Design review of a minibinder against a Streptomyces DUF1877 domain-containing protein

Target, a DUF1877 domain-containing protein from Streptomyces (possibly a single domain of it): MAVTLLLARISQGYLDAYADAVDPGDPEGAYLARDPPDGWTDLDWSSGALVESARYAGLGPERIAALGVAVGGDPAVDVSFVLPGHPWSAFGRPAAVGPVEVAGIARTLGRIDWSGVMAALPDEDGEAIAALGGVCGPIRDPRAYLSGHFAALRELYERAACHGQLVVLWWD

Starting binder: SEEEIEELEEEVEEVEEEIEEHREALNELYKKNPGKLAEEYDEEDYEIWQEHMLEIQFLFEKNNQLYVAIFRLQ

Every structure and binding outcome described here came from computation rather than experiment.

When Q57H was applied to the binder's second helix, contact with the target was predicted to strengthen. Gln57 had hydrogen-bonded to the backbone of target Gly48 and Val135 while resting against Trp171. Histidine kept the Gly48 bond and the Trp171 contact, but exchanged the Val135 bond for one to the backbone of target Trp45, which it also lay against. A less flexible polar side chain may have fitted better beside these tryptophans. This mutant became the working design.

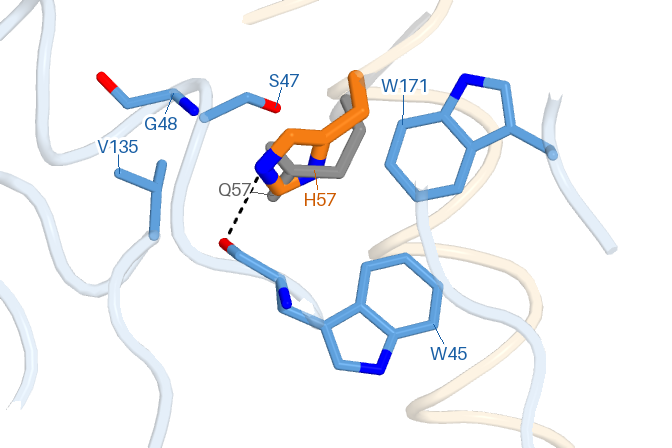
Q57H beside target Trp45, Gly48, Val135 and Trp171, with the old side chain gray, the new one orange and target residues blue. Each close-up shows one of several predicted models, with close polar atoms joined by dashes; a bond that most other predictions lack is treated as absent in the text.

Swapped into the working design, Y46F, Q50K and R72D severely impaired predicted binding and were dropped. The mutant could not be placed reliably on the target. Of these second-helix residues, Tyr46 and Arg72 had made only glancing contact, whereas Gln50 had bonded to the backbone of target Val3 and touched Trp45. Lysine may have disrupted that bond, and aspartate may have been repelled by target Asp74 and Glu101, but the effects could not be separated.

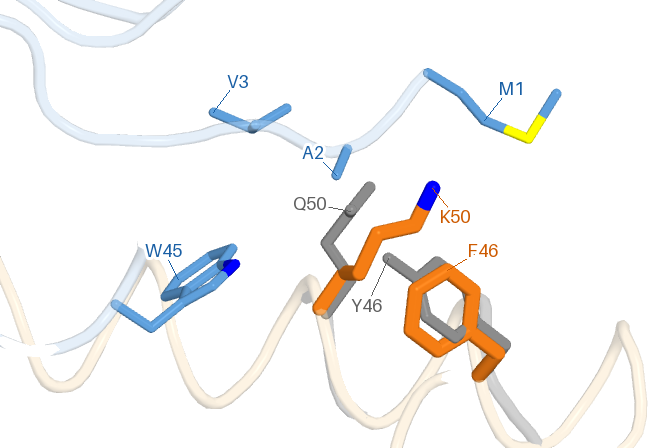
Q50K and Y46F near target Met1, Ala2, Val3 and Trp45.

As a result of Q50D and L54E, much of the predicted affinity was lost, and the working design stood. No dependable model of the complex emerged. Binder Leu54, a turn along from Gln50, had sat against target Trp45, Phe91 and Trp171. Carboxylates are costly to strip of water, so placing them beside this aromatic patch was probably unfavorable.

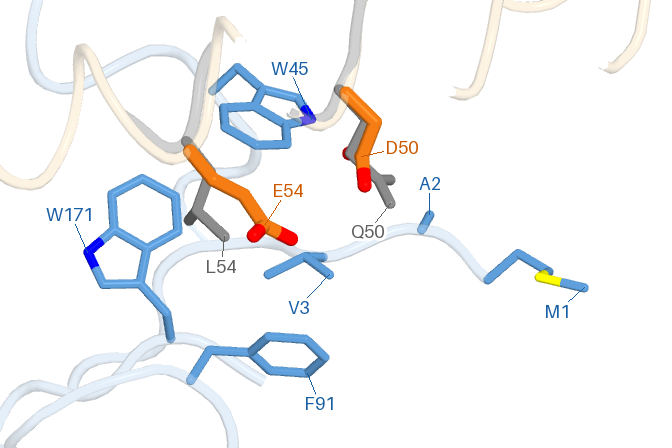
Q50D and L54E, overlaid on the earlier design's pose, with target Val3, Trp45, Phe91 and Trp171.

With A38L in the binder's connecting loop and L54E in its second helix, binding was expected to weaken, and the pair was set aside. Leu38 kept alanine's contact with target Pro138 and added a hydrogen bond between their backbones. Glu54 still touched target Trp45 but lost Phe91 and Trp171, and binder Gln50 let go of target Val3. The charge at position 54 seemed the likelier cause, although it was not tested alone.

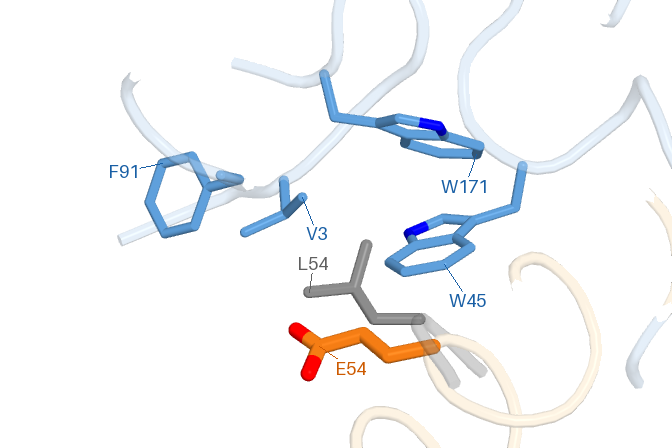
L54E among target Val3, Trp45, Phe91 and Trp171.

Introduced together, N27Y and A38L boosted modelled binding, and both were carried forward. In the binder's first helix, Asn27 had made no lasting contact, whereas Tyr27 lay against target Gly134 and bonded to its backbone. Leu38 again formed the backbone bond with target Pro138. Glycine leaves the main chain accessible, which may explain why this target loop suited a flat ring with a hydroxyl group. Neither swap could be credited separately.

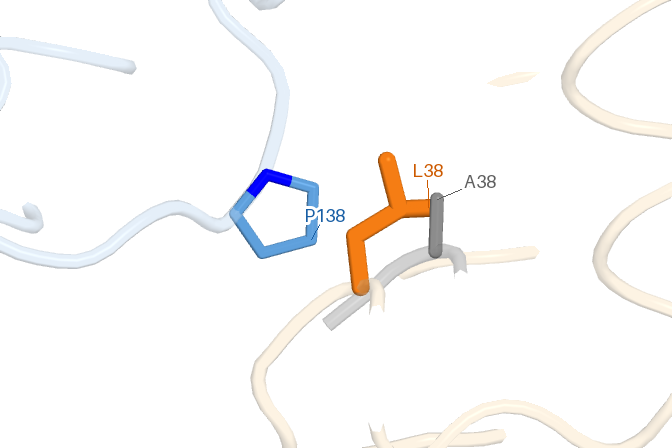
A38L next to target Pro138.

Following L26Q, L38W and H57W, predicted affinity fell sharply, and none was kept. The model gave no trustworthy binding position. Binder Leu26 had only brushed target Gly134, but Leu38 and His57 had been bonded to target Pro138 and Gly48, respectively. Tryptophan may have been too bulky at either site, particularly beside target Trp171.

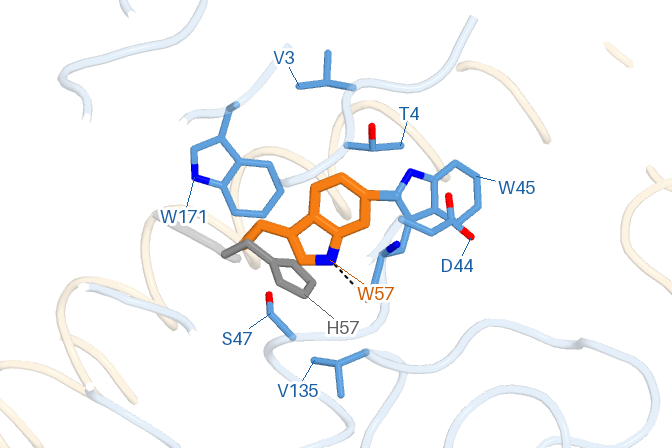
H57W with target Trp45, Ser47, Val135 and Trp171.

When Y41M was applied to the binder's loop, predicted binding persisted essentially unchanged, so the working design kept Tyr41. Methionine gave up the tyrosine's contact with target Pro138, while binder Leu38 picked up target Gly137 and Ile139, which may have compensated.

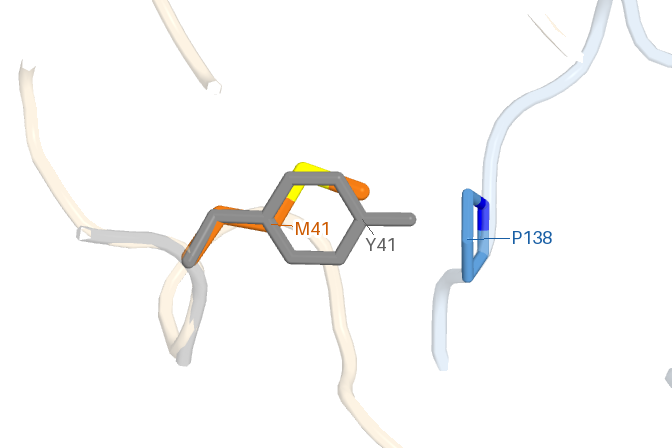
Y41M and target Pro138.

Swapped into the second helix, M53N, H57N and F60L improved predicted binding, and all three entered the working design. Asn57 retained histidine's contacts with target Gly48 and Trp171 and added a hydrogen bond to Ser47, suggesting that a short amide matched the spacing of these polar groups. Asn53 only grazed target Trp45 and Val135, where methionine had rested. Leu60 kept phenylalanine's contact with target Gly48 and traded Val135 for Glu52. This mutant alone could not show which swap mattered.

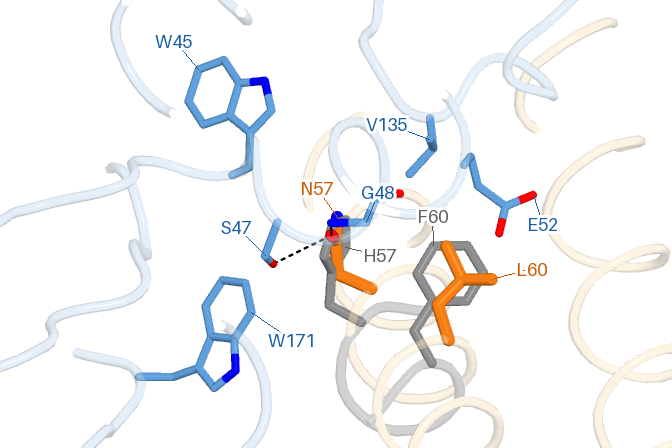
H57N and F60L near target Ser47, Gly48, Glu52, Val135 and Trp171.

As a result of the reversal N57H, predicted affinity was lost, and Asn57 stayed. Histidine bonded to the backbone of target Trp45 and Gly48 but not to Ser47, and the salt bridge from binder Arg23 to target Glu52 disappeared. Extra contact between binder residues 50, 53 and 54 and target Trp45 did not make up the difference. This single swap isolated a preference for asparagine, plausibly owed to its Ser47 bond.

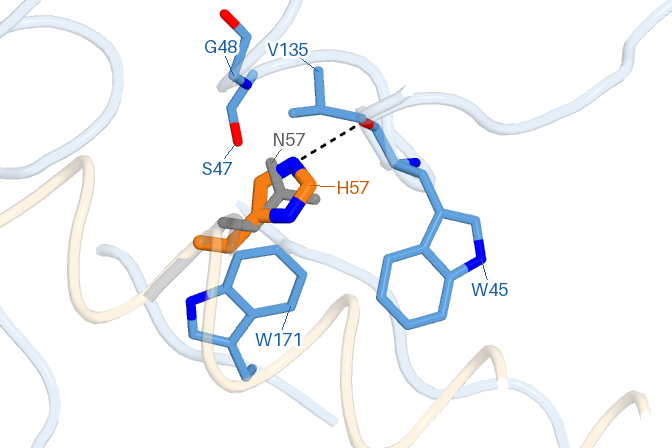
N57H beside target Trp45, Ser47, Gly48 and Trp171.

When E39Y, I56K and F71Q were applied, binding was expected to weaken greatly, and they were discarded. The bound arrangement was too uncertain to interpret. Glu39 in the binder's loop had formed a salt bridge with target Arg140. In the second helix, Ile56 had rested on target Val135, and Phe71 on target Pro61 and Glu62. Removing the charge pair or making either hydrophobic residue polar could have contributed.

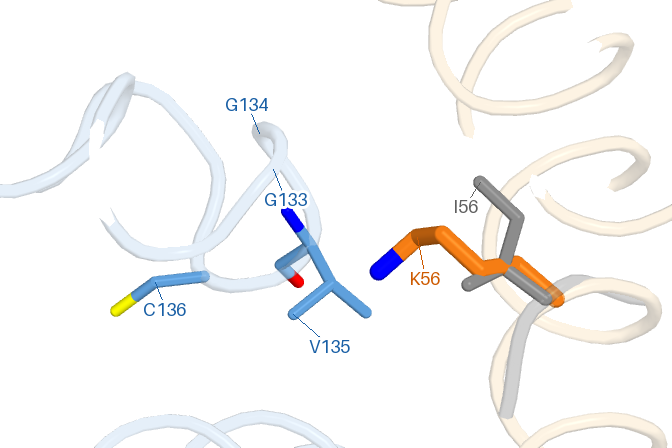
I56K, overlaid on the earlier design's pose, with target Gly133, Gly134, Val135 and Cys136.

Placed in the working design, N57H and E61Q impaired modelled binding and were not retained. Histidine again lacked the bond to target Ser47. One helical turn along, Gln61 gained a bond to the backbone of target Gly72 but gave up glutamate's salt bridge with Arg93 and hydrogen bond to Trp171. A neutral amide was probably a poorer partner for arginine, although N57H alone had already been a setback.

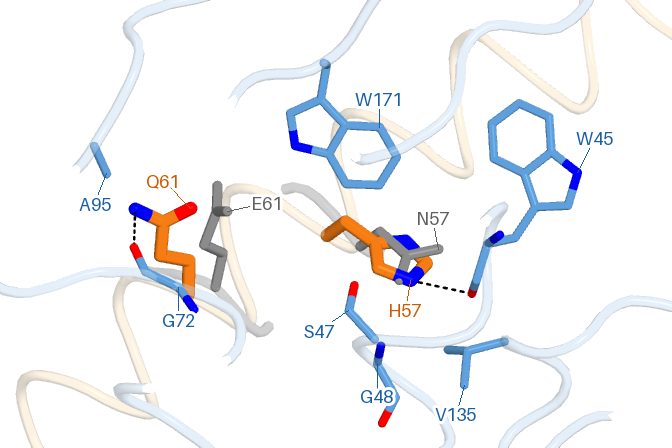
N57H and E61Q with target Ser47, Gly48, Gly72 and Trp171.

With R23K, V68E and R72K, predicted affinity dropped steeply, leaving the working design as it was. Lys23 in the first helix preserved the salt bridge with target Glu52 but lost arginine's bond to the Gly133 backbone. Near the end of the second helix, Val68 had sat against target Ala65 and Val69, whereas Glu68 lay close to the target's acidic Asp74 and Glu101. Lys72 did not maintain arginine's salt bridges to that same pair. Repulsion and lost charge pairing probably acted together.

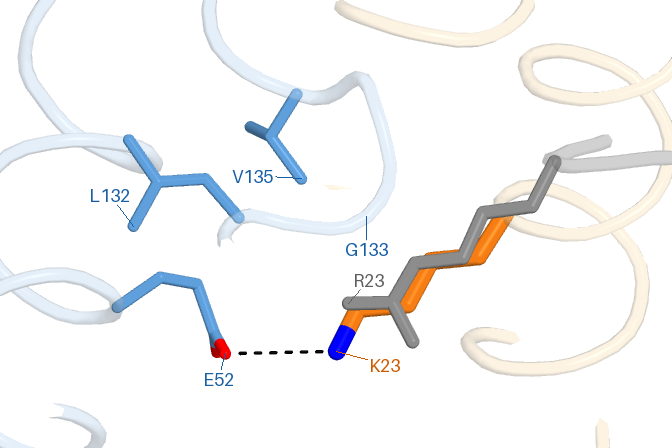
R23K near target Glu52, Leu132, Gly133 and Val135.

When V68I was applied, binding was predicted to stay about level, and valine remained. Isoleucine touched the same target residues, Ala65 and Val69. This hydrophobic site apparently had room for an extra carbon without rewarding it.

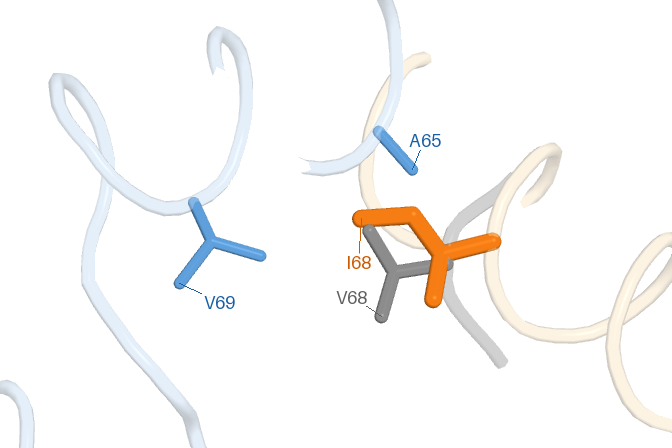
V68I beside target Ala65 and Val69.

Swapped in together, Q50E and N57H reduced computed binding, and neither was adopted. Gln50 had bonded to the backbone of target Met1 and Val3. Glutamate kept only the Val3 bond, though it also lay against Val3 and Trp45. A carboxylate cannot donate a hydrogen bond as an amide can, but His57 again missed target Ser47, so the cost of Q50E itself remained unclear.

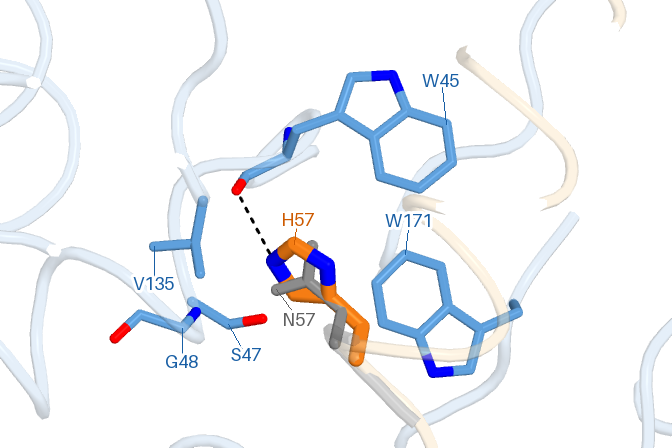
N57H among target Trp45, Ser47, Gly48, Val135 and Trp171.

As a result of L37V and W49F, predicted affinity was neither appreciably gained nor lost, and the working design stood. In the binder's loop, the shorter Val37 still reached target Arg140 but no longer Ile139. Phe49 in the second helix met target Trp45 and Gly137 as tryptophan had, suggesting that a smaller aromatic ring was sufficient.

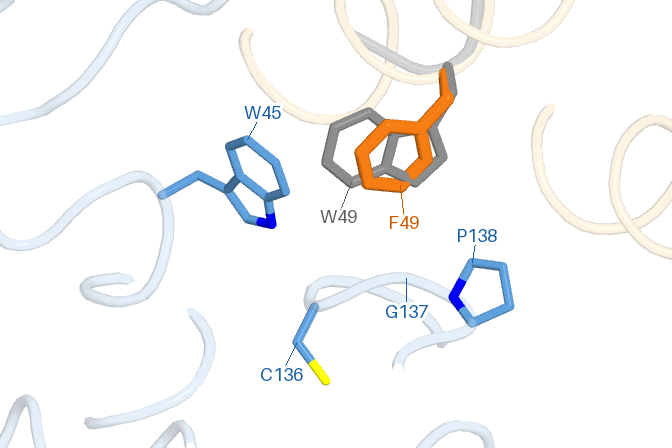
W49F with target Trp45, Cys136, Gly137 and Pro138.

The best design overall carried N27Y, A38L, M53N, Q57N and F60L, and was predicted to bind far better than the starting binder, with a confidently modelled interface.

Final binder: SEEEIEELEEEVEEVEEEIEEHREALYELYKKNPGKLLEEYDEEDYEIWQEHNLEINFLLEKNNQLYVAIFRLQ

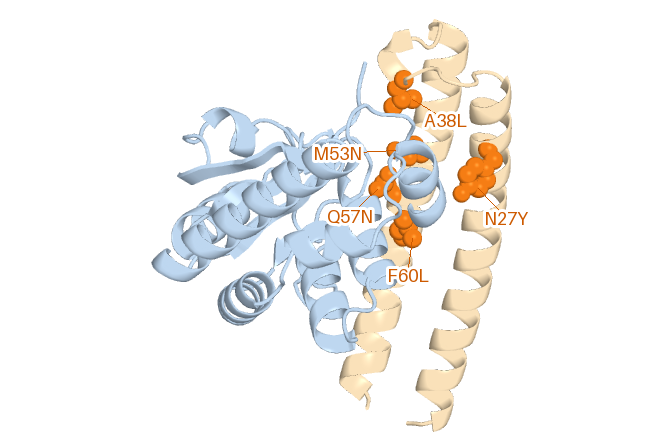
The whole final complex, with the target pale blue, the binder pale orange and side chains that differ from the start as orange spheres.

Taken together, the predictions favored a short, neutral polar side chain at binder position 57, where asparagine reached target Ser47 and Gly48. This was the best isolated preference. Evidence from combined swaps pointed to a hydrophobic Leu54 beside target Trp171, an amide at position 50 for the target's N-terminal backbone, and Tyr27 with Leu38 along the target loop from Gly133 to Ile139. The favored design also paired binder Arg23, Glu39 and Glu61 with target Glu52, Arg140 and Arg93, respectively, and binder Arg72 with target Asp74 and Glu101, while keeping positions 56, 68 and 71 hydrophobic.

Modest hydrophobic swaps at binder positions 37, 41, 49 and 68 made little predicted difference. The predictions disfavored mutants that put charges at positions 50, 54 or 56, tryptophan at 38 and 57, or acids at 68 or 72, although each of those warnings came from several swaps made at once.